The target was an AraC family transcriptional regulator from Armatimonas, possibly a single domain of it.

Target sequence: MEMRIQELPAFVVVGARYQGGMQSGEISQFWEQWGNAIADLPASEPGVSYGLTVGFDGSTMTIDYLAAAPVAADAPVPEGMVRWEVPAQTYAVFDCTLATLSETIMKVYDSWLPQSEYQRGYGPELERYDETFDTPEQPLTFWLPILTGA

Starting minibinder sequence: MSEFEKKVEELKKEKKKLFDELEKLEDTEDVLFIRAGFALGYFRLEEGYKELAKEHPLTEEEKEKILSDWENAIKLQKEYIKKFRKEEKARQ

A model of the two together, with the target as the first chain:
């Protein structure tokens, strides 16, 4: 599993919030519902969107998830959407595809992170989509927040 | 090892057994997604209990909550495995 370390400054997203069960069909349907509205947002990084896991309850397998675009700090928030501030963090970044995303997340939490020198950071984890996603492979990156010494 | 710690270790062994059972299932989109969800979910349960223990010794109420949360996750994982086995059989 190939990994690299990257830092991001704090940034702001605007998007739609899903809170419910962790099933592939529900998150996919959520993106179908909101995708056009997210694509119309005035993105601060053109062609970029994020899936953010901002909370998770392991006892009920329920997720708190945002489908969002990065925006300027003062961007308007359309009706039915929310604004979320992502803190400045260091991330372990993993290359994957839409078809391999679930397997990548599973391997990160079950194998990679426990064997690494890092602890998970406290901010959201990210799925980062850019213009290359519109190719047959549907590539994306998974960003796991990590704590580093000082 | 305390009785609480023994129970947590038993639940961790059961978790691992259930992950092994999930790995034997056909890798449908739903199965892979649910495996990822349980990996994250158990990670959150383990980290939550460790963070609580750093602040003070766990109370009996906190221990019962932790065990109950683990037992609920295990029960839910078993329900998903049953569901997926039925779906796999129906596809034959």
């Amino acid at each position: 599993m190939e990994m690299r370390i990257q830092e991001l400054p704090a940034f702001v997203v605007v998007g739609a919030r899903y809170q419910g069960g962790m099933q592939s069909g529900e998150i996919s349907q959520f993106w179908e519902q909101w995708g056009n509205a997210i694509a119309d947002l005035p993105a601060s990084e053109p062609g970029v969107s994020y899936g953010l896991t901002v909370g998770f309850d392991g006892s009920t397998m329920t997720i708190d998830y945002l489908a969002a675009a990065p925006v300027a700090a003062d961007a308007p928030v359309p009706e039915g959407m929310v604004r979320w501030e992502v803190p400045a963090q260091t991330y372990a970044v993993f290359d994957c595809t839409l078809a391999t995303l679930s397997e990548t997340i599973m391997k990160v939490y079950d194998s990679w992170l426990p064997q690494s020198e890092y602890q998970r950071g406290y901010g959201p984890e990210l799925e980062r989509y850019d213009e290359t996603f519109d190719t047959p492979e549907q590539p994306l990156t998974f960003w796991l927040p990590i704590l580093t010494g000082a | 090892m305390s009785e609480f710690e023994k129970k947590v270790e038993e639940l961790k062994k059961e978790k691992k057994k259930l992950f092994d059972e999930l790995e034997k299932l056909e890798d449908t989109e739903d199965v892979l997604f649910i495996r990822a969800g349980f990996a994250l979910g158990y990670f959150r349960l383990e980290e939550g209990y460790k963070e609580l223990a750093k602040e003070h010794p766990l109370t009996e109420e906190e221990k019962e909550k932790i065990l109950s949360d683990w037992e609920n996750a295990i029960k839910l994982q078993k329900e998903y495995i049953k569901k997926f086995r039925k779906e796999e059989k129906a596809r034959q």

All structures and effects described here came from comparing computer predictions, and none was measured.

The first candidate carried D27N, which was predicted to be neutral for binding the target. Binder position 27 lay in a loop, where neither aspartate nor asparagine made a lasting contact, so the charge probably had little to act on. Binder F33 lost its contact with target I27 at no apparent cost. The starting design remained the parent.

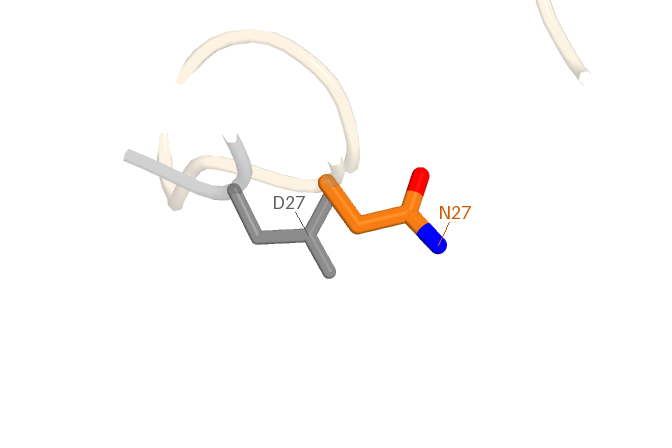
D27N is shown with no target residue near enough to draw; in the close-ups, the old side chain is gray, the new one orange and target residues blue. These views use one predicted model apiece and draw its polar contacts as dashes; the text goes by what most predictions agree on, which may be fewer bonds.

Predicted binding for the L32I candidate was on a par with the parent. In binder helix 2, leucine had only grazed target S102, whereas isoleucine rested against both S102 and E103. Binder E51 also reached target Y122, but binder F33 and A39 lost touch with target I27 and M106, respectively. These gains and losses may have cancelled, and the replacement was not kept.

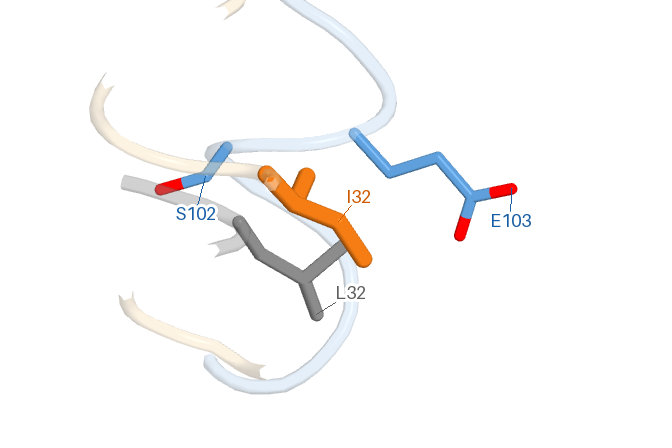
L32I is shown with target S102 and E103.

F38Y, also in helix 2, likely disfavored complex formation. Both rings lay against target M61, so the contacts did not explain the loss. One possibility was that the added hydroxyl gave up water beside a nonpolar side chain without gaining a hydrogen bond. F38 stayed.

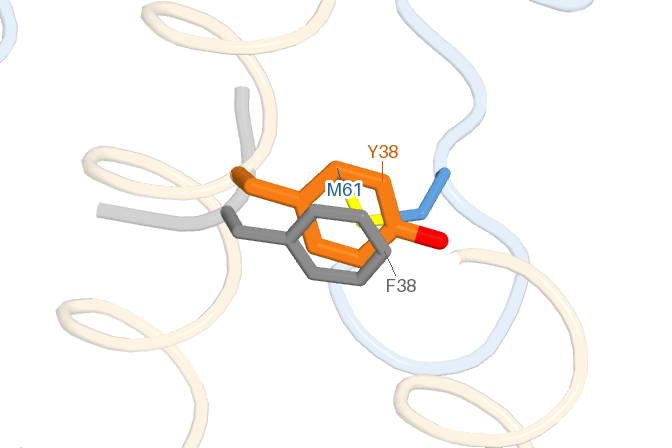
F38Y is shown with target M61.

The model estimated that N72A, in binder helix 3, diminished binding. Alanine settled against target S59, which asparagine had only brushed, and binder F33 gained target S102. However, binder F33, A39 and L45 lost their respective contacts with target I27, M106 and G58. A closer local fit seemed to come at the expense of packing along helix 2, and N72 was retained.

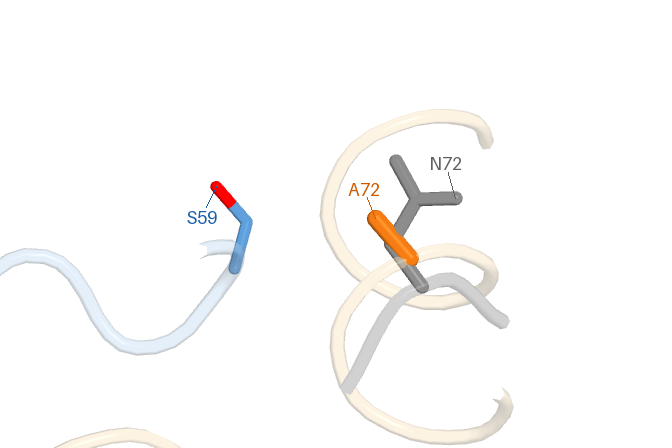
N72A is shown with target S59.

Applied to the same parent, L76Y was predicted to be strongly detrimental to binding. Leucine in helix 3 had sat against target T60 and M61, while the tyrosine candidate could not be placed reliably on the target. There were no new contacts to interpret, though a long, rigid ring may have been too much for that space. The replacement was dropped.

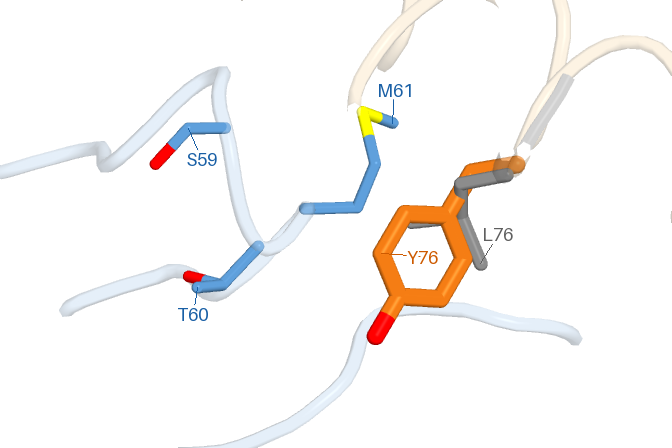
L76Y is shown with target S59, T60 and M61.

For the L40Y candidate, the computed result was a loss of binding relative to the parent. Leucine in helix 2 had contacted target F56 and Y109. Tyrosine kept both, added target T53 and E125, and hydrogen-bonded to target R120. The richer contacts did not account for the outcome; crowding or the cost of burying polar groups may have outweighed them. L40 stayed.

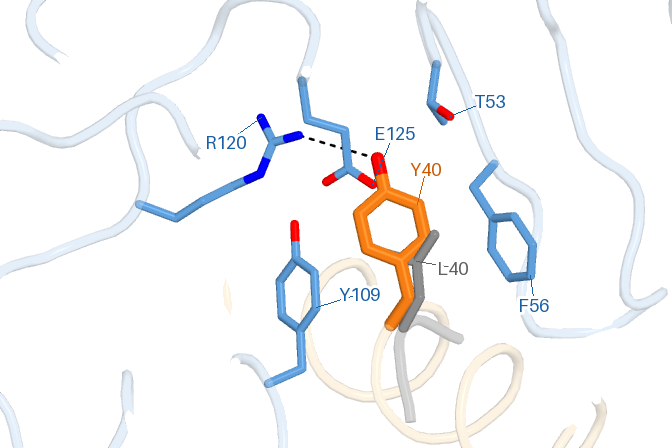
L40Y is shown with target T53, F56, Y109, R120 and E125.

A36I likely disfavored complex formation by a wide margin. The alanine in helix 2 had fitted against S102 and I105 on a target helix, and with isoleucine the model found no dependable arrangement of the complex. Isoleucine branches right next to the backbone, which plausibly put bulk where the two helices needed to approach closely. It was not carried forward.

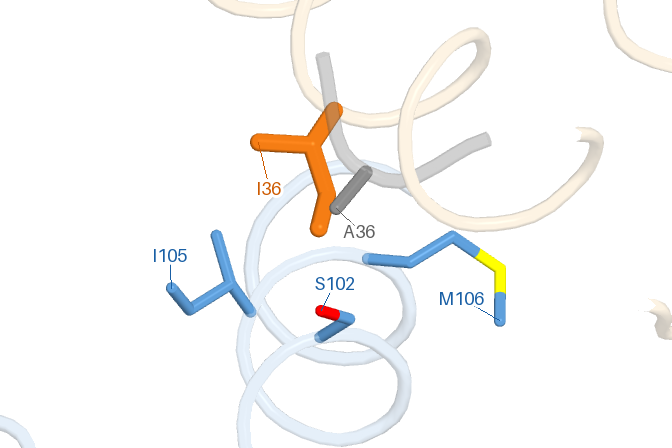
A36I is shown with target S102, I105 and M106.

According to the model, I34T diminished binding. Isoleucine in helix 2 had made only glancing contact with M22 in a target loop, and threonine lay against the neighboring target Q23 instead. Trading a nonpolar group for a hydroxyl without gaining a hydrogen bond might have been unfavorable, but the contacts offered no firm explanation. The starting design was still the parent.

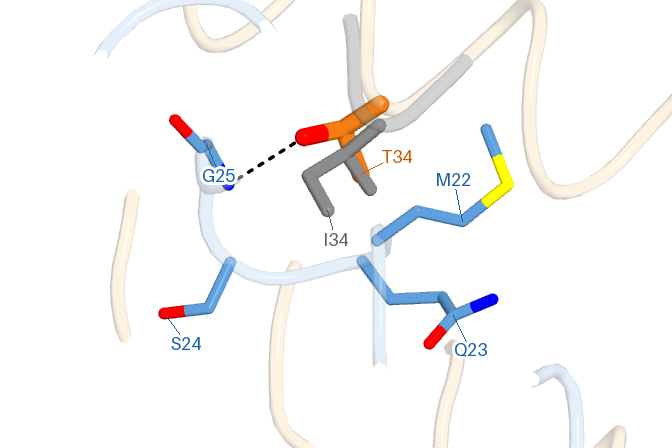
I34T is shown with target M22, Q23, S24 and G25, with the old binder overlaid on the new pose.

A36K was predicted to be beneficial for binding the target. Where alanine had touched target S102 and I105, lysine ran alongside target L101, I105 and E127, hydrogen-bonded to target Y65 and formed a salt bridge with E127. Its slender, flexible chain apparently passed the nonpolar residues and delivered a charge to polar partners on the target's strands, as isoleucine could not.

The binder also shifted on the target. In its helix 1, K15 and F19 reached target M106, and K15 paired with target D110, while binder R35 left M106 and binder L40 left target Y109. The benefit may therefore have come partly from the new placement. This candidate became the parent.

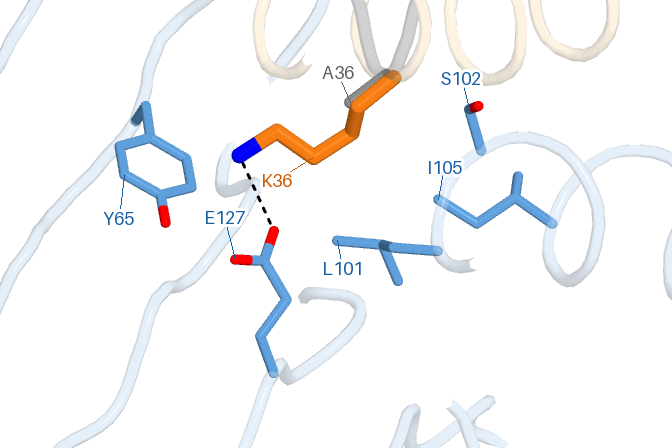
A36K is shown with target Y65, L101, S102, I105 and E127, with the old binder overlaid on the new pose.

With L32E added, predicted binding fell far below that of the new parent. In the shifted complex, binder L32 had rested on target L98, and the glutamate candidate yielded no trustworthy placement. Putting a charge against a nonpolar side chain was a plausible cause, consistent with the earlier tolerance of isoleucine, although that was seen in a different parent. L32 was retained.

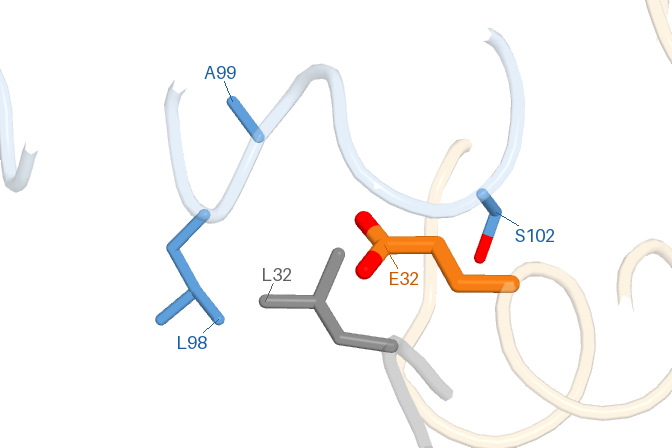
L32E is shown with target L98, A99 and S102.

E23L likely favored complex formation. The glutamate in binder helix 1 had sat close to target E103, setting negative charges side by side. Leucine removed that repulsion and lay against E103, which probably explained the gain. Binder F19 also reached E103, binder Y42 met target M106, and binder K16 took over the salt bridge to target D110. Binder K15 lost both D110 and M106, and binder I34 lost target I27. The candidate, carrying A36K and E23L, became the parent.

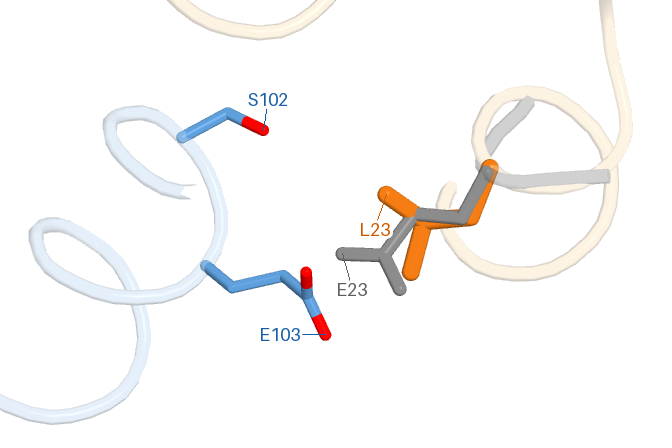
E23L is shown with target S102 and E103.

The model estimated that L45I sharply diminished binding. Leucine in helix 2 had lain against G58 and S59 in a target loop, whereas the isoleucine candidate had no reliable bound structure. Since the two residues are isomers, shape was the likely issue: branching nearer the backbone may have spoiled the fit against the loop or strained the helix. The parent was unchanged.

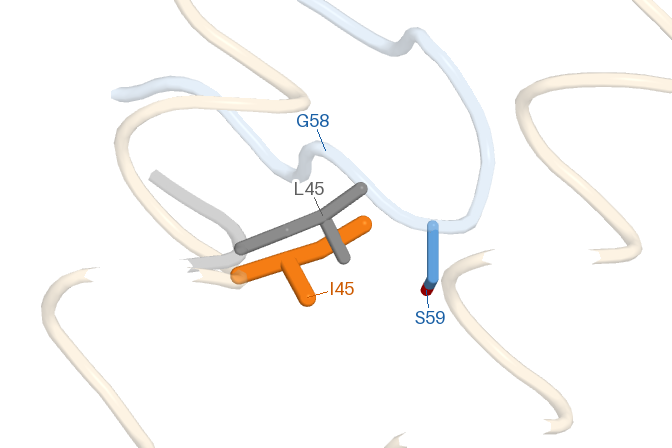
L45I is shown with target G58 and S59, with the variant overlaid on the earlier design's pose.

K15Y was predicted to be strongly beneficial for binding. In this parent, the lysine in helix 1 had given up its salt bridge and merely skimmed target M61. Tyrosine lay against target M106, and the favorable pairing of an aromatic ring with methionine probably contributed. Binder K16, E29 and Y42 gained packing against target D110, S28 and Y109, respectively. Binder D30 lost a hydrogen bond to target S28, and binder F33 and L40 parted from target I63 and T53. K15Y joined A36K and E23L in the parent.

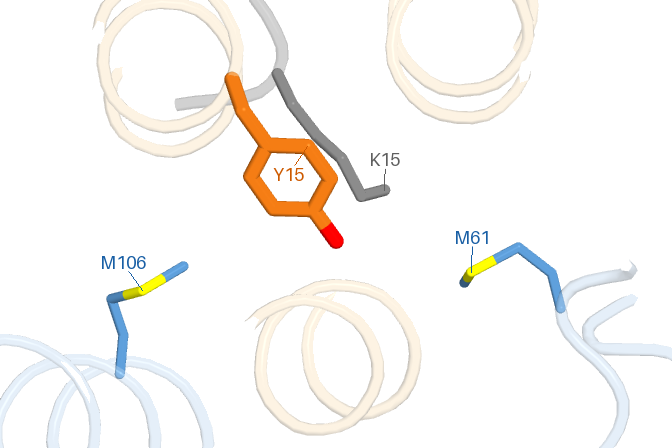
K15Y is shown with target M61 and M106.

For L45G, the predicted outcome was weaker binding than the parent. Binder L45 had covered target G58, but glycine made no lasting contact, and binder E29 also came away from target S28. Glycine has no side chain to pack and tends to loosen helices. Together with L45I, this suggested that the position needed both leucine's bulk and its shape, and L45 stayed.

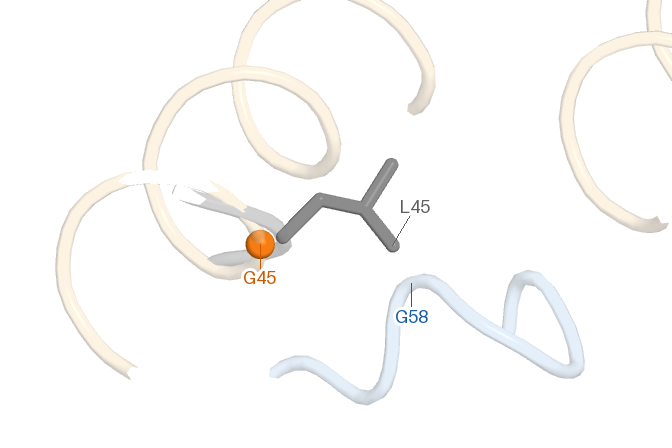
L45G is shown with target G58.

F33H likely left complex formation about unaffected. Phenylalanine in helix 2 had touched target Y18, M22 and I27, while the smaller, more polar histidine kept only I27. Binder L40 and L76 gained target T53 and T60, respectively, and binder Y80 lost its hydrogen bond to the backbone of target M22. The gains elsewhere may have offset the reduced packing, but the replacement was not adopted.

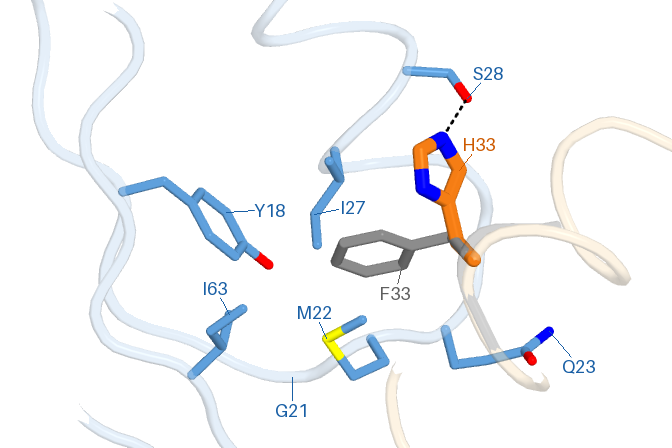
F33H is shown with target Y18, G21, M22, Q23, I27, S28 and I63.

By the model's estimate, D27Q did not appreciably change binding. Aspartate in the binder loop had just reached target A99, and the longer glutamine rested against it. Binder R35 gained hydrogen bonds to target S102 and the A99 backbone, while binder Y42 lost target Y109. As with D27N, the position appeared peripheral and tolerant of losing its charge. D27 was left in place.

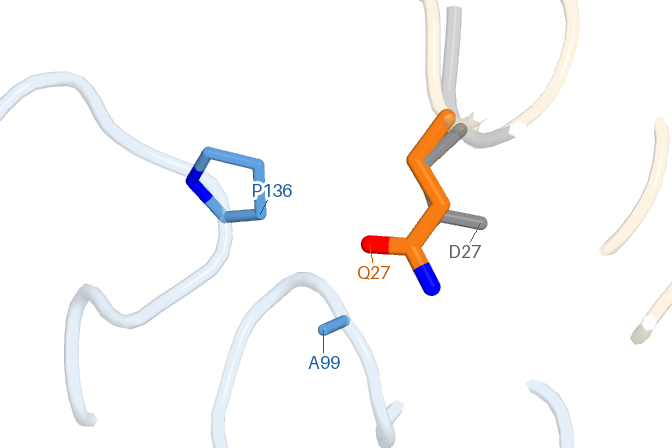
D27Q is shown with target A99 and P136.

Applied to the current parent, I34T was predicted to be neutral for binding, unlike in the starting design. Isoleucine had lain against target M22 and Q23, and threonine instead hydrogen-bonded to the M22 backbone. Binder Y80 lost its own bond to that backbone and settled against Q23. Having a partner for the hydroxyl may have made threonine tolerable this time, though the bond was exchanged rather than added. The parent was kept.

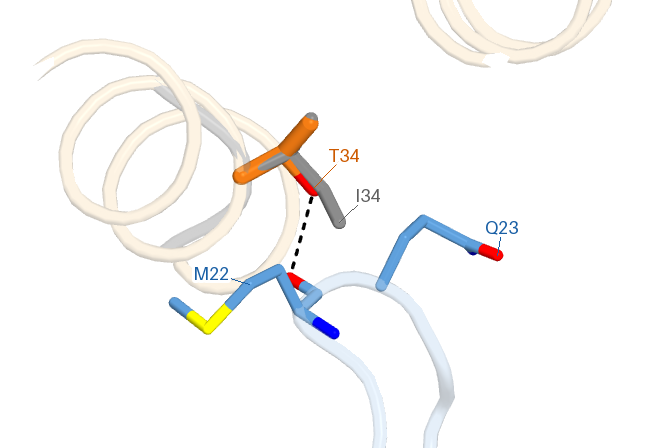
I34T is shown with target M22 and Q23.

The best design overall carried K15Y, E23L and A36K. It was predicted to bind far better than the starting design, with a confidently modelled interface.

Final sequence: MSEFEKKVEELKKEYKKLFDELLKLEDTEDVLFIRKGFALGYFRLEEGYKELAKEHPLTEEEKEKILSDWENAIKLQKEYIKKFRKEEKARQ

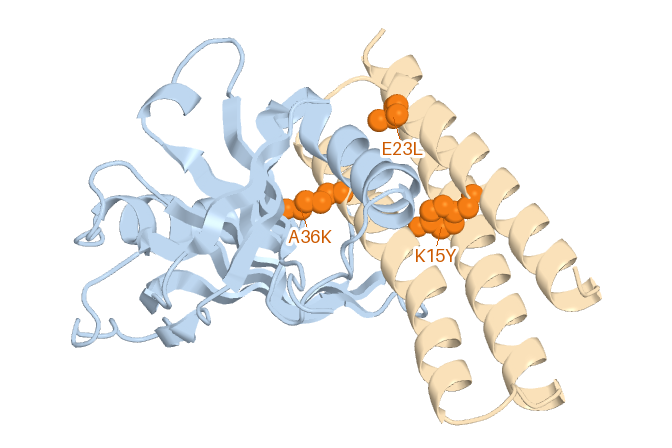
The whole final complex is shown with the target in pale blue, the binder in pale orange and the side chains that differ from the start as orange spheres.

The predictions favored a binder that covered the target helix bearing S102, E103, I105, M106, Y109 and D110. Binder position 15 did better with an aromatic ring against target M106, which binder F19, A39 and Y42 also contacted. Position 23 preferred an uncharged, nonpolar side chain beside target E103, and position 36 a long, flexible, positive one reaching target E127. Salt bridges from binder K16 to target D110 and from binder R44 to target E125 accompanied this packing, though neither was tested separately.

Around that center, the predictions favored keeping the binder's nonpolar residues: L32 against target L98, F38 and L76 against M61, L40 against F56 and I105, and L45 against G58. Binder position 27 tolerated amides, 33 tolerated histidine, and 34 accepted threonine only in the later parent. The replacements to avoid, by these predictions, were isoleucine at 36 or 45, glycine at 45, glutamate at 32, alanine at 72, and tyrosine at 38, 40 or 76. Matching shape and charge to each part of the target appeared to matter more than simply adding contacts.